Researcher: The target is an HPt domain-containing protein from Pseudomonadota.

Target sequence: MNKNDNKTTTTIPTYKVGVDATFLHGIIDGDKQFEKELLNIFCENAHRNMVRMQECINNNDNNGWYMATHAFKGASASIGAFDLAKALEKAQKRQDATAEEKKAMLQEIRDEFRYVLDFINEELLGMS

Starting nanobody, numbered sequentially: EVQLVESGGGLVQTGDSLRLSCAASGSITFVLQMAWFRQAPGKQRELVARVMLLDITDYADFAKVRFTISRDTAKQTVYLQMSSLRPEDTAVYYCAVSAGMRAYWGQGTQVTVSS

Predicted structure:
Amino acid sequence: MNKNDNKTTTTIPTYKVGVDATFLHGIIDGDKQFEKELLNIFCENAHRNMVRMQECINNNDNNGWYMATHAFKGASASIGAFDLAKALEKAQKRQDATAEEKKAMLQEIRDEFRYVLDFINEELLGMS
Amino acid sequence: EVQLVESGGGLVQTGDSLRLSCAASGSITFVLQMAWFRQAPGKQRELVARVMLLDITDYADFAKVRFTISRDTAKQTVYLQMSSLRPEDTAVYYCAVSAGMRAYWGQGTQVTVSS
Repeated sequence: MNKNDNKTTTTIPTYKVGVDATFLHGIIDGDKQFEKELLNIFCENAHRNMVRMQECINNNDNNGWYMATHAFKGASASIGAFDLAKALEKAQKRQDATAEEKKAMLQEIRDEFRYVLDFINEELLGMS
Repeated sequence: EVQLVESGGGLVQTGDSLRLSCAASGSITFVLQMAWFRQAPGKQRELVARVMLLDITDYADFAKVRFTISRDTAKQTVYLQMSSLRPEDTAVYYCAVSAGMRAYWGQGTQVTVSS
């Protein structure tokens, strides 16, 4: 686990932790299999809702945008992805924004989701 | 049962290009990430590039300009196009896939860049 003579491995630059690990660990109570199942469900939810958000931009579907951001916000909060949830809350409140504004908000949400993916991938690929 | 098969490594000269491929056999479920890692002699394995959900891509700093990751979802295949190769790129390159919250690793393909 621990590095003995550590390394100067070039890494993906990030200064942000996408998930509050203390919160998540409080939910999973040490059950690593449950953690994997919960994170898998989250990733499927995130993917589905980001696809749906793009569709809503394309179709000018403001109610669909609201519903997708609401669902994705709840899922994000449930695993401790609080910064992602904040970005989604902002997008939810802007359901009447222009398509261009929604594209920018979706890009911000994808950027926040990347930090969550960094956290999740470390749980899977960290010491492999 | 998923297996990863890398190809495209070899011996090349400084300045050359090389394209690595990695194909997943078997049925893989929800793919979170497809990635290339490398390990040079005496060094720790390090991320080179990855492509994630919604084609979100990340590159290590050394790879940002010279390497391009891409994938063909229909073929379950990830590629690494390497350009302007340097002796310090000499390493075993490993394909890695995260799917269904499991990590899969290839056996690695050697890339050797001579002066």

Modeller: Every structure and outcome here is a computed prediction, untested by experiment.

Researcher: Would R50H and M52W in CDR2, with M101Y in CDR3, tighten or loosen the grip on the target?

Modeller: Loosen it greatly, the predictions say. Binder R50 forms a salt bridge with target D118, M52 touches target L117, and M101 nestles among target K36, L39, N40 and I120. The variant has no reliable placement, so the cause stays open.

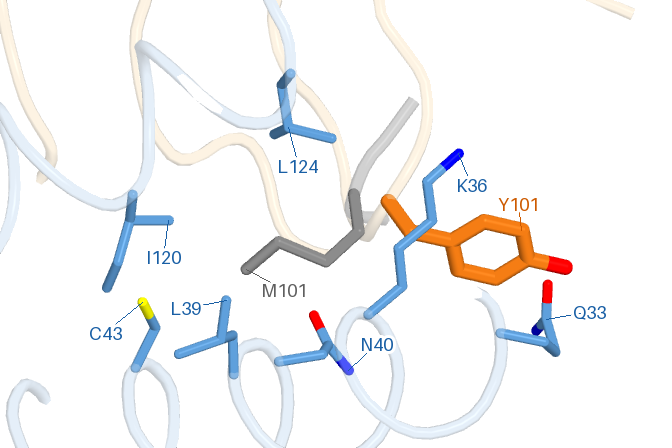
M101Y overlaid on the earlier pose near target K36, L39 and N40, with the old side chain gray, the new orange and the target blue. The close-ups each come from a single predicted structure, whose polar contacts are dashed; the description keeps to bonds found in a majority of the models.

Researcher: If the running best, still the starting design, acquires F30Y in CDR1 and L53F and L54Y in CDR2, which way does binding move?

Modeller: Sharply downward, by prediction. The original side chains cover target C43, E44, F113, H47 and M50. Larger replacements may crowd that surface, but no dependable pose shows it.

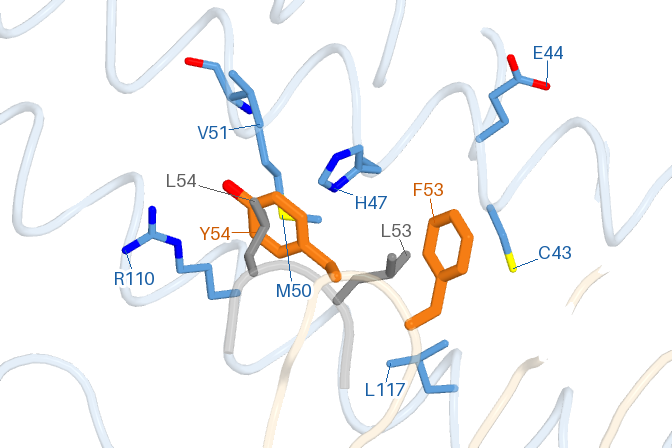
L54Y and L53F near target H47, M50 and L117.

Researcher: Does a variant with T57I in CDR2 and S98T and R102N in CDR3 bind more tightly than the running best?

Modeller: Yes, it is predicted to, and becomes the running best. Binder S98 only grazes the target, whereas T98 hydrogen-bonds to target N121 and touches L124, plausibly helped by its extra methyl. Binder N102 brushes target K36, and I57 makes no lasting contact. The binder also repositions, so credit is hard to assign.

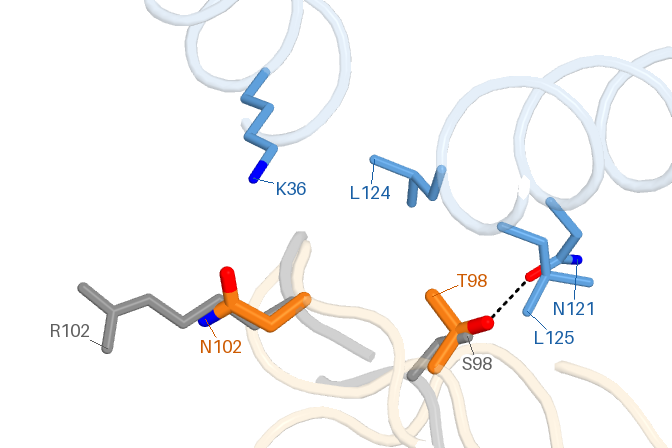
S98T and R102N near target K36, N121 and L124.

Researcher: Hypothetically, would L32N in CDR1, with R50H and L54Y, make this binder worse or better?

Modeller: Much worse, as modelled, with no trustworthy pose. The substitutions remove binder L32's hydrophobic contact with target C43 and L117, and the arginine bridging to target D118 and E122. A mostly neutral histidine probably cannot replace that charge.

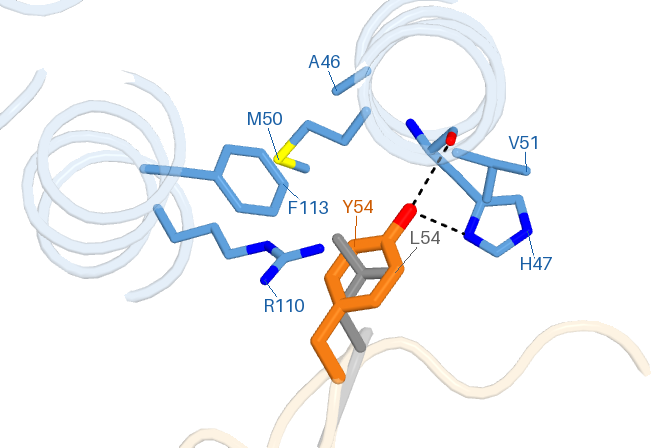
L54Y near target H47, M50 and F113.

Researcher: Would R50K, M52V and L53I tighten or loosen the grip?

Modeller: Loosen it, in the model. Binder K50 keeps the bridge to target D118 but not E122, and binder L54 loses its backbone hydrogen bond to target R110. V52 and I53 retain their hydrophobic partners, so the lost polar links may be the cost.

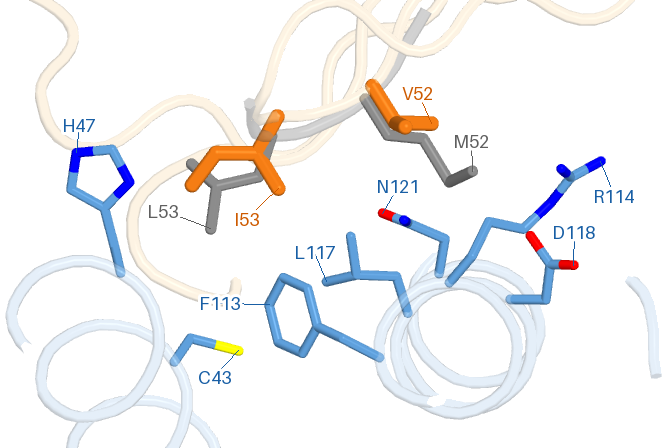
L53I and M52V near target H47, F113 and L117.

Researcher: Suppose the running best acquires Q33M in CDR1, plus M52L and L54G. Where does binding go?

Modeller: Upward, by prediction, and all three carry forward. Binder M33 adds nonpolar contact with target L125 while keeping N121, and L52 still meets target L117. G54 gives up contact with target M50 and F113, yet binder M101 gains a backbone hydrogen bond to target K36. Less bulk may let the loops settle better.

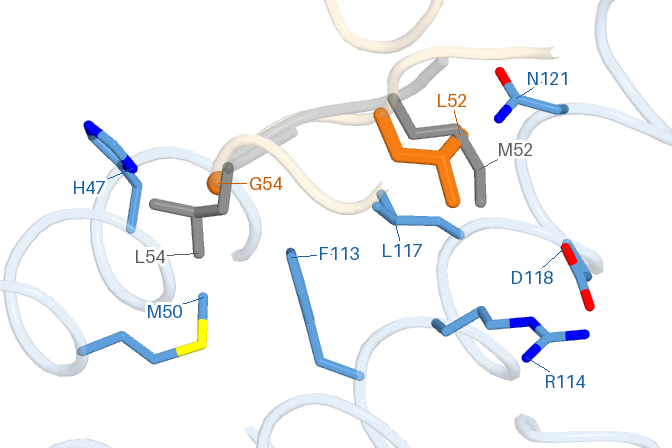
L54G and M52L near target H47, M50 and L117.

Researcher: Does the L53W, I56F, T98P variant bind more tightly than the running best?

Modeller: No, far less tightly, as computed, and its placement is uncertain. Proline lacks the hydroxyl that T98 can offer target N121. In CDR2, tryptophan may overfill leucine's place against target C43, H47 and F113, while I56 has little contact to lose.

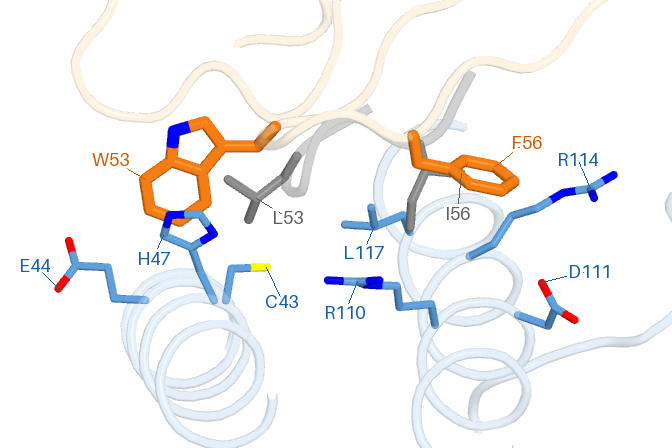
L53W and I56F overlaid on the earlier pose near target H47, R110 and R114.

Researcher: Would L32N, with T98N and A103I in CDR3, make the binder worse or better?

Modeller: Far worse, the predictions say. Binder N98 still hydrogen-bonds to target N121 but leaves L124 and L125, and the backbone bond from binder M101 to target K36 disappears. N32 and I103 keep their predecessors' partners. A hydrogen bond at 98 seems insufficient by itself.

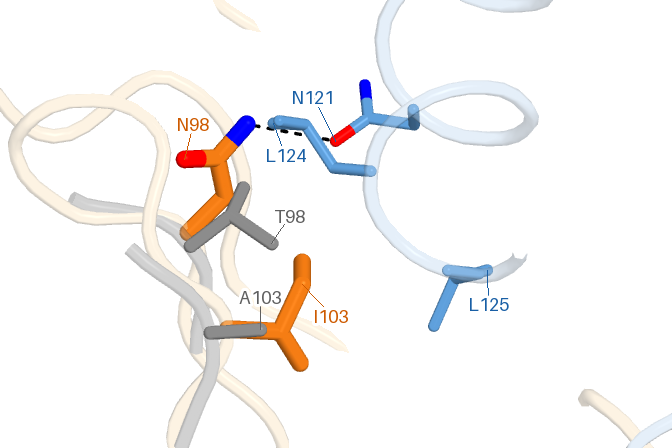
A103I and T98N near target N121, L124 and L125.

Researcher: Would I28L in CDR1, with M33L and T98I, tighten or loosen the grip?

Modeller: Loosen it considerably, as modelled. Binder I98 keeps the target leucines but cannot hydrogen-bond to N121. L33 scarcely reaches target N121 and L125, position 28 stays off the interface, and the binder moves. This suggests that 98 needs polar character as well as nonpolar.

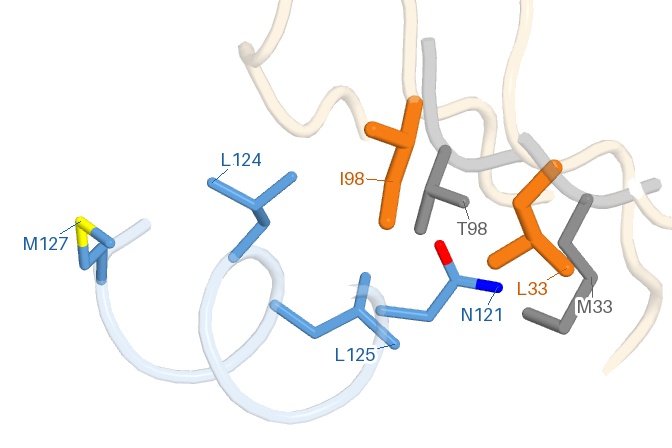
T98I and M33L near target N121, L124 and L125.

Researcher: If the running best acquires F30Y and R50W, which way does binding move?

Modeller: Steeply downward, by prediction. Binder W50 lies against target I12, D118 and N121 but cannot form a salt bridge. Y30 loses target C43 and E44, and binder L53 also comes away, so the damage appears to spread beyond the substitutions.

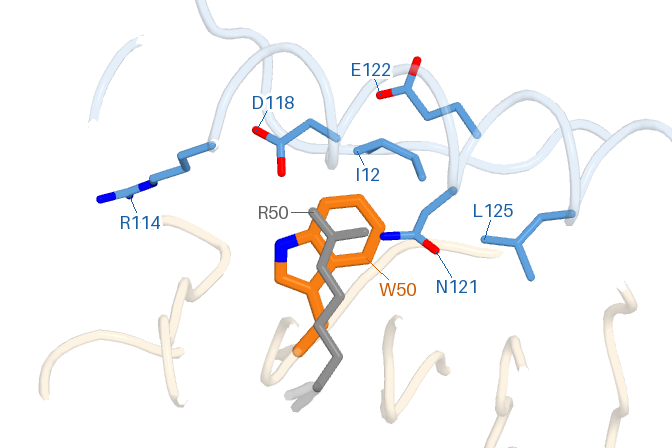
R50W near target I12, D118 and N121.

Researcher: Does the M33Q, L52R variant bind more tightly?

Modeller: No, it is expected to bind much less tightly. Binder R52 trades target L117 for a salt bridge with D118, and Q33 loses target L125. The binder shifts, pulling its L32 and L53 off target C43. The new charge pair apparently cannot repay the lost hydrophobic contact.

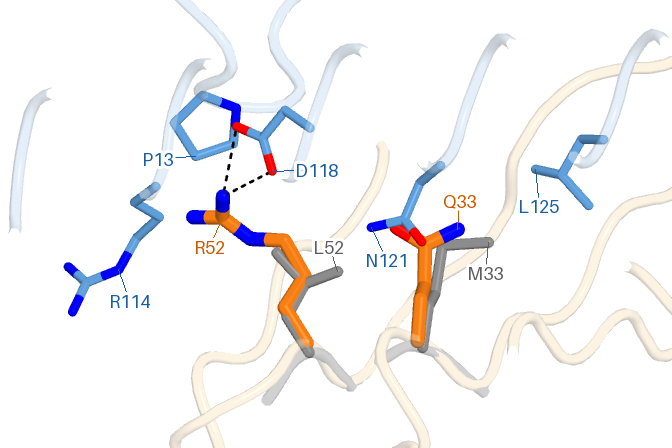
L52R and M33Q near target D118, N121 and L125, with the old binder overlaid on the new pose.

Researcher: Hypothetically, would L53W with N102G make it worse or better?

Modeller: Much worse, as computed. Binder W53 hydrogen-bonds to target H47 and reaches M50, though it leaves C43. G102 loses asparagine's hydrogen bond to target K36, and binder M101 lets go of that lysine too. Releasing this end of CDR3 may outweigh tryptophan's gains.

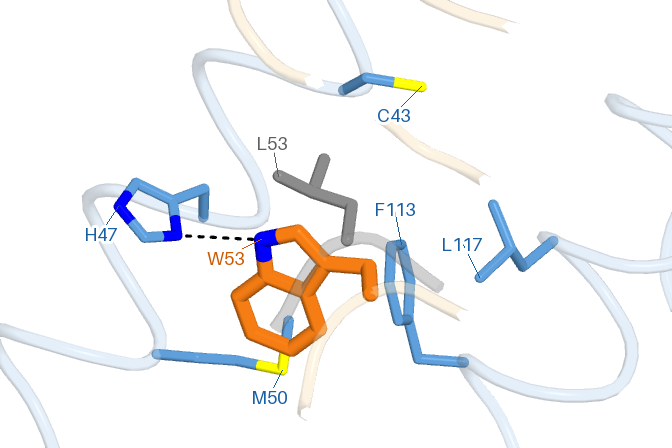
L53W near target H47, M50 and F113.

Researcher: Would A96I and G100D, both in CDR3, tighten or loosen the grip?

Modeller: Tighten it, the predictions say, making this the running best. Binder I96 only skims target L125, as alanine does, and position 100 makes no lasting contact either way. Binder M33 and framework L47 gain target loop residues I12 and P13, respectively. The effect may be indirect, since the substituted residues' contacts don't explain it.

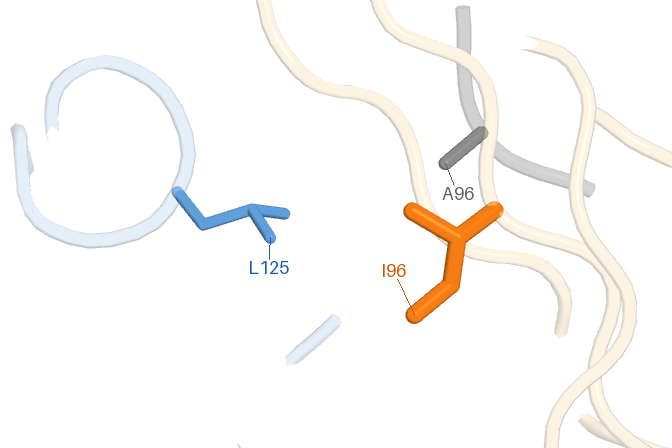
A96I near target L125.

Researcher: Suppose the running best acquires F30L, M33E and G54L. Where does binding go?

Modeller: Far downward, in the model. Binder L30 loses target E44, and E33 gains a hydrogen bond to target N121 but loses I12. L54 adds contact with target H47 and M50, while the backbone bond to R110 needs only glycine. Reduced nonpolar coverage by CDR1 is a plausible cause.

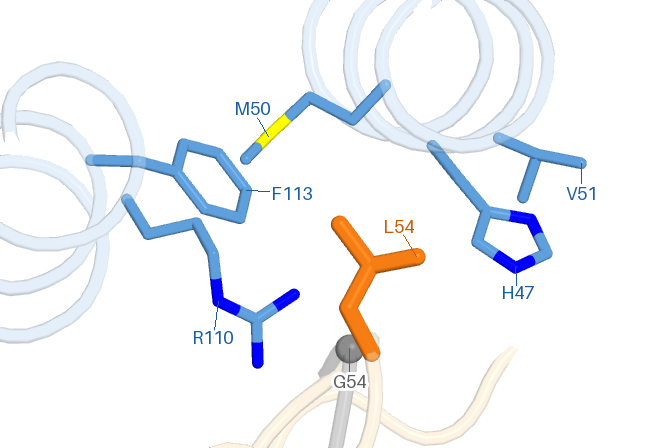
G54L near target H47, M50 and R110.

Researcher: Does the L52E, L53Y, T98I variant bind more tightly than the running best?

Modeller: No, far less tightly by prediction, with no convincing pose. Binder E52 would put a negative charge by hydrophobic target L117 and acidic D118, which probably suits neither. Y53 adds bulk near target H47 and F113, and I98 cannot hydrogen-bond to target N121 through its side chain.

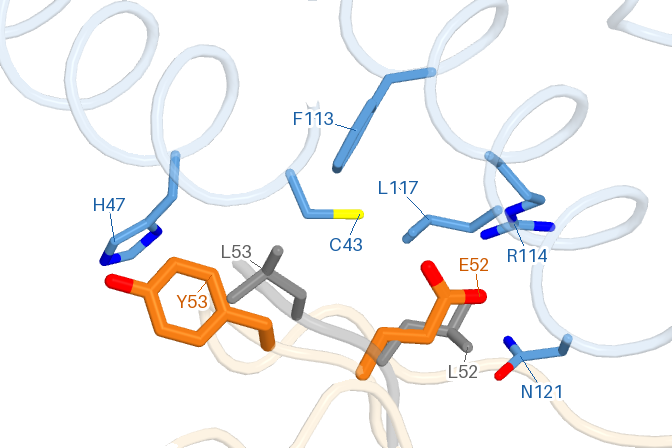
L53Y and L52E overlaid on the earlier pose near target H47, F113 and L117.

Researcher: Would I96M, T98S and A103L make the binder worse or better?

Modeller: Much worse, as modelled. Binder S98 keeps the bond to target N121 but loses L124, which L103 picks up. Binder M96 and framework W105 lose target L125. Threonine's methyl may matter again, though it isn't isolated here.

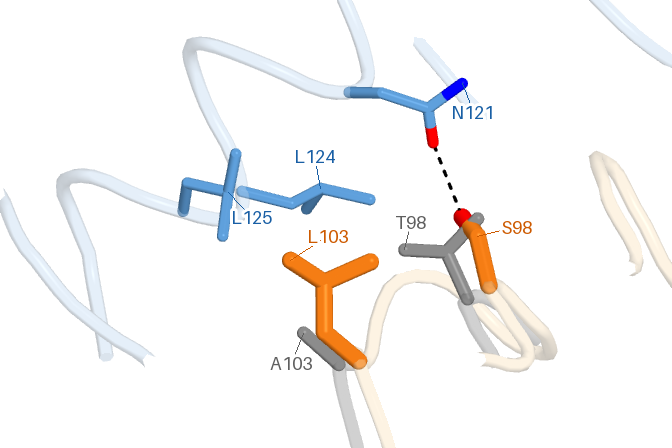
A103L and T98S near target N121, L124 and L125.

Researcher: Which design is best overall?

Modeller: The one carrying Q33M, M52L, L54G, T57I, A96I, S98T, G100D and R102N. It is predicted to bind far better than the start, with a confidently modelled interface.

Final sequence: EVQLVESGGGLVQTGDSLRLSCAASGSITFVLMMAWFRQAPGKQRELVARVLLGDIIDYADFAKVRFTISRDTAKQTVYLQMSSLRPEDTAVYYCIVTADMNAYWGQGTQVTVSS

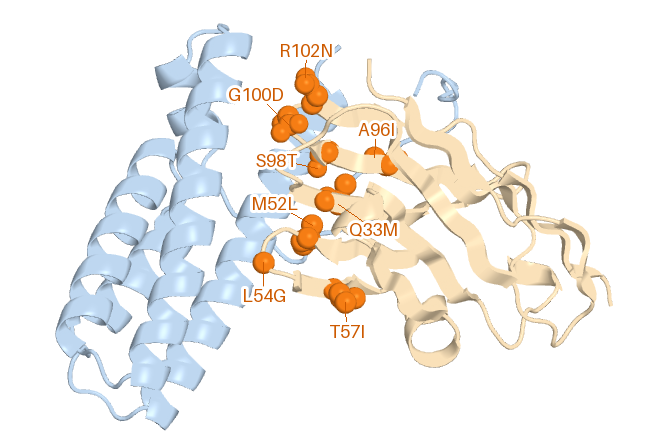
The final complex, with the target pale blue, the binder pale orange and side chains that differ from the start as orange spheres.

Researcher: What does this target want from a binder?

Modeller: The predictions favor close hydrophobic contact with its helices, bordered by polar links. On the binder, that means F30 and L32 at target C43, leucines at 52 and 53 against target L117 and F113, and flexible M33 reaching target I12. Binder R50 and D58 pair with target D118 and R114, while G54 meets target R110 through its backbone.

In CDR3, they favor threonine at 98, which serves both target N121 and L124. Binder M101 lies along target L39 and N40 and joins N102 in holding target K36, while A103 sits against target L125.

They disfavor aromatics at 52 to 54, charges at 33 or 52, polar residues at 32, and replacing F30, R50 or T98. Every round combines substitutions, so each preference for a single position remains an inference.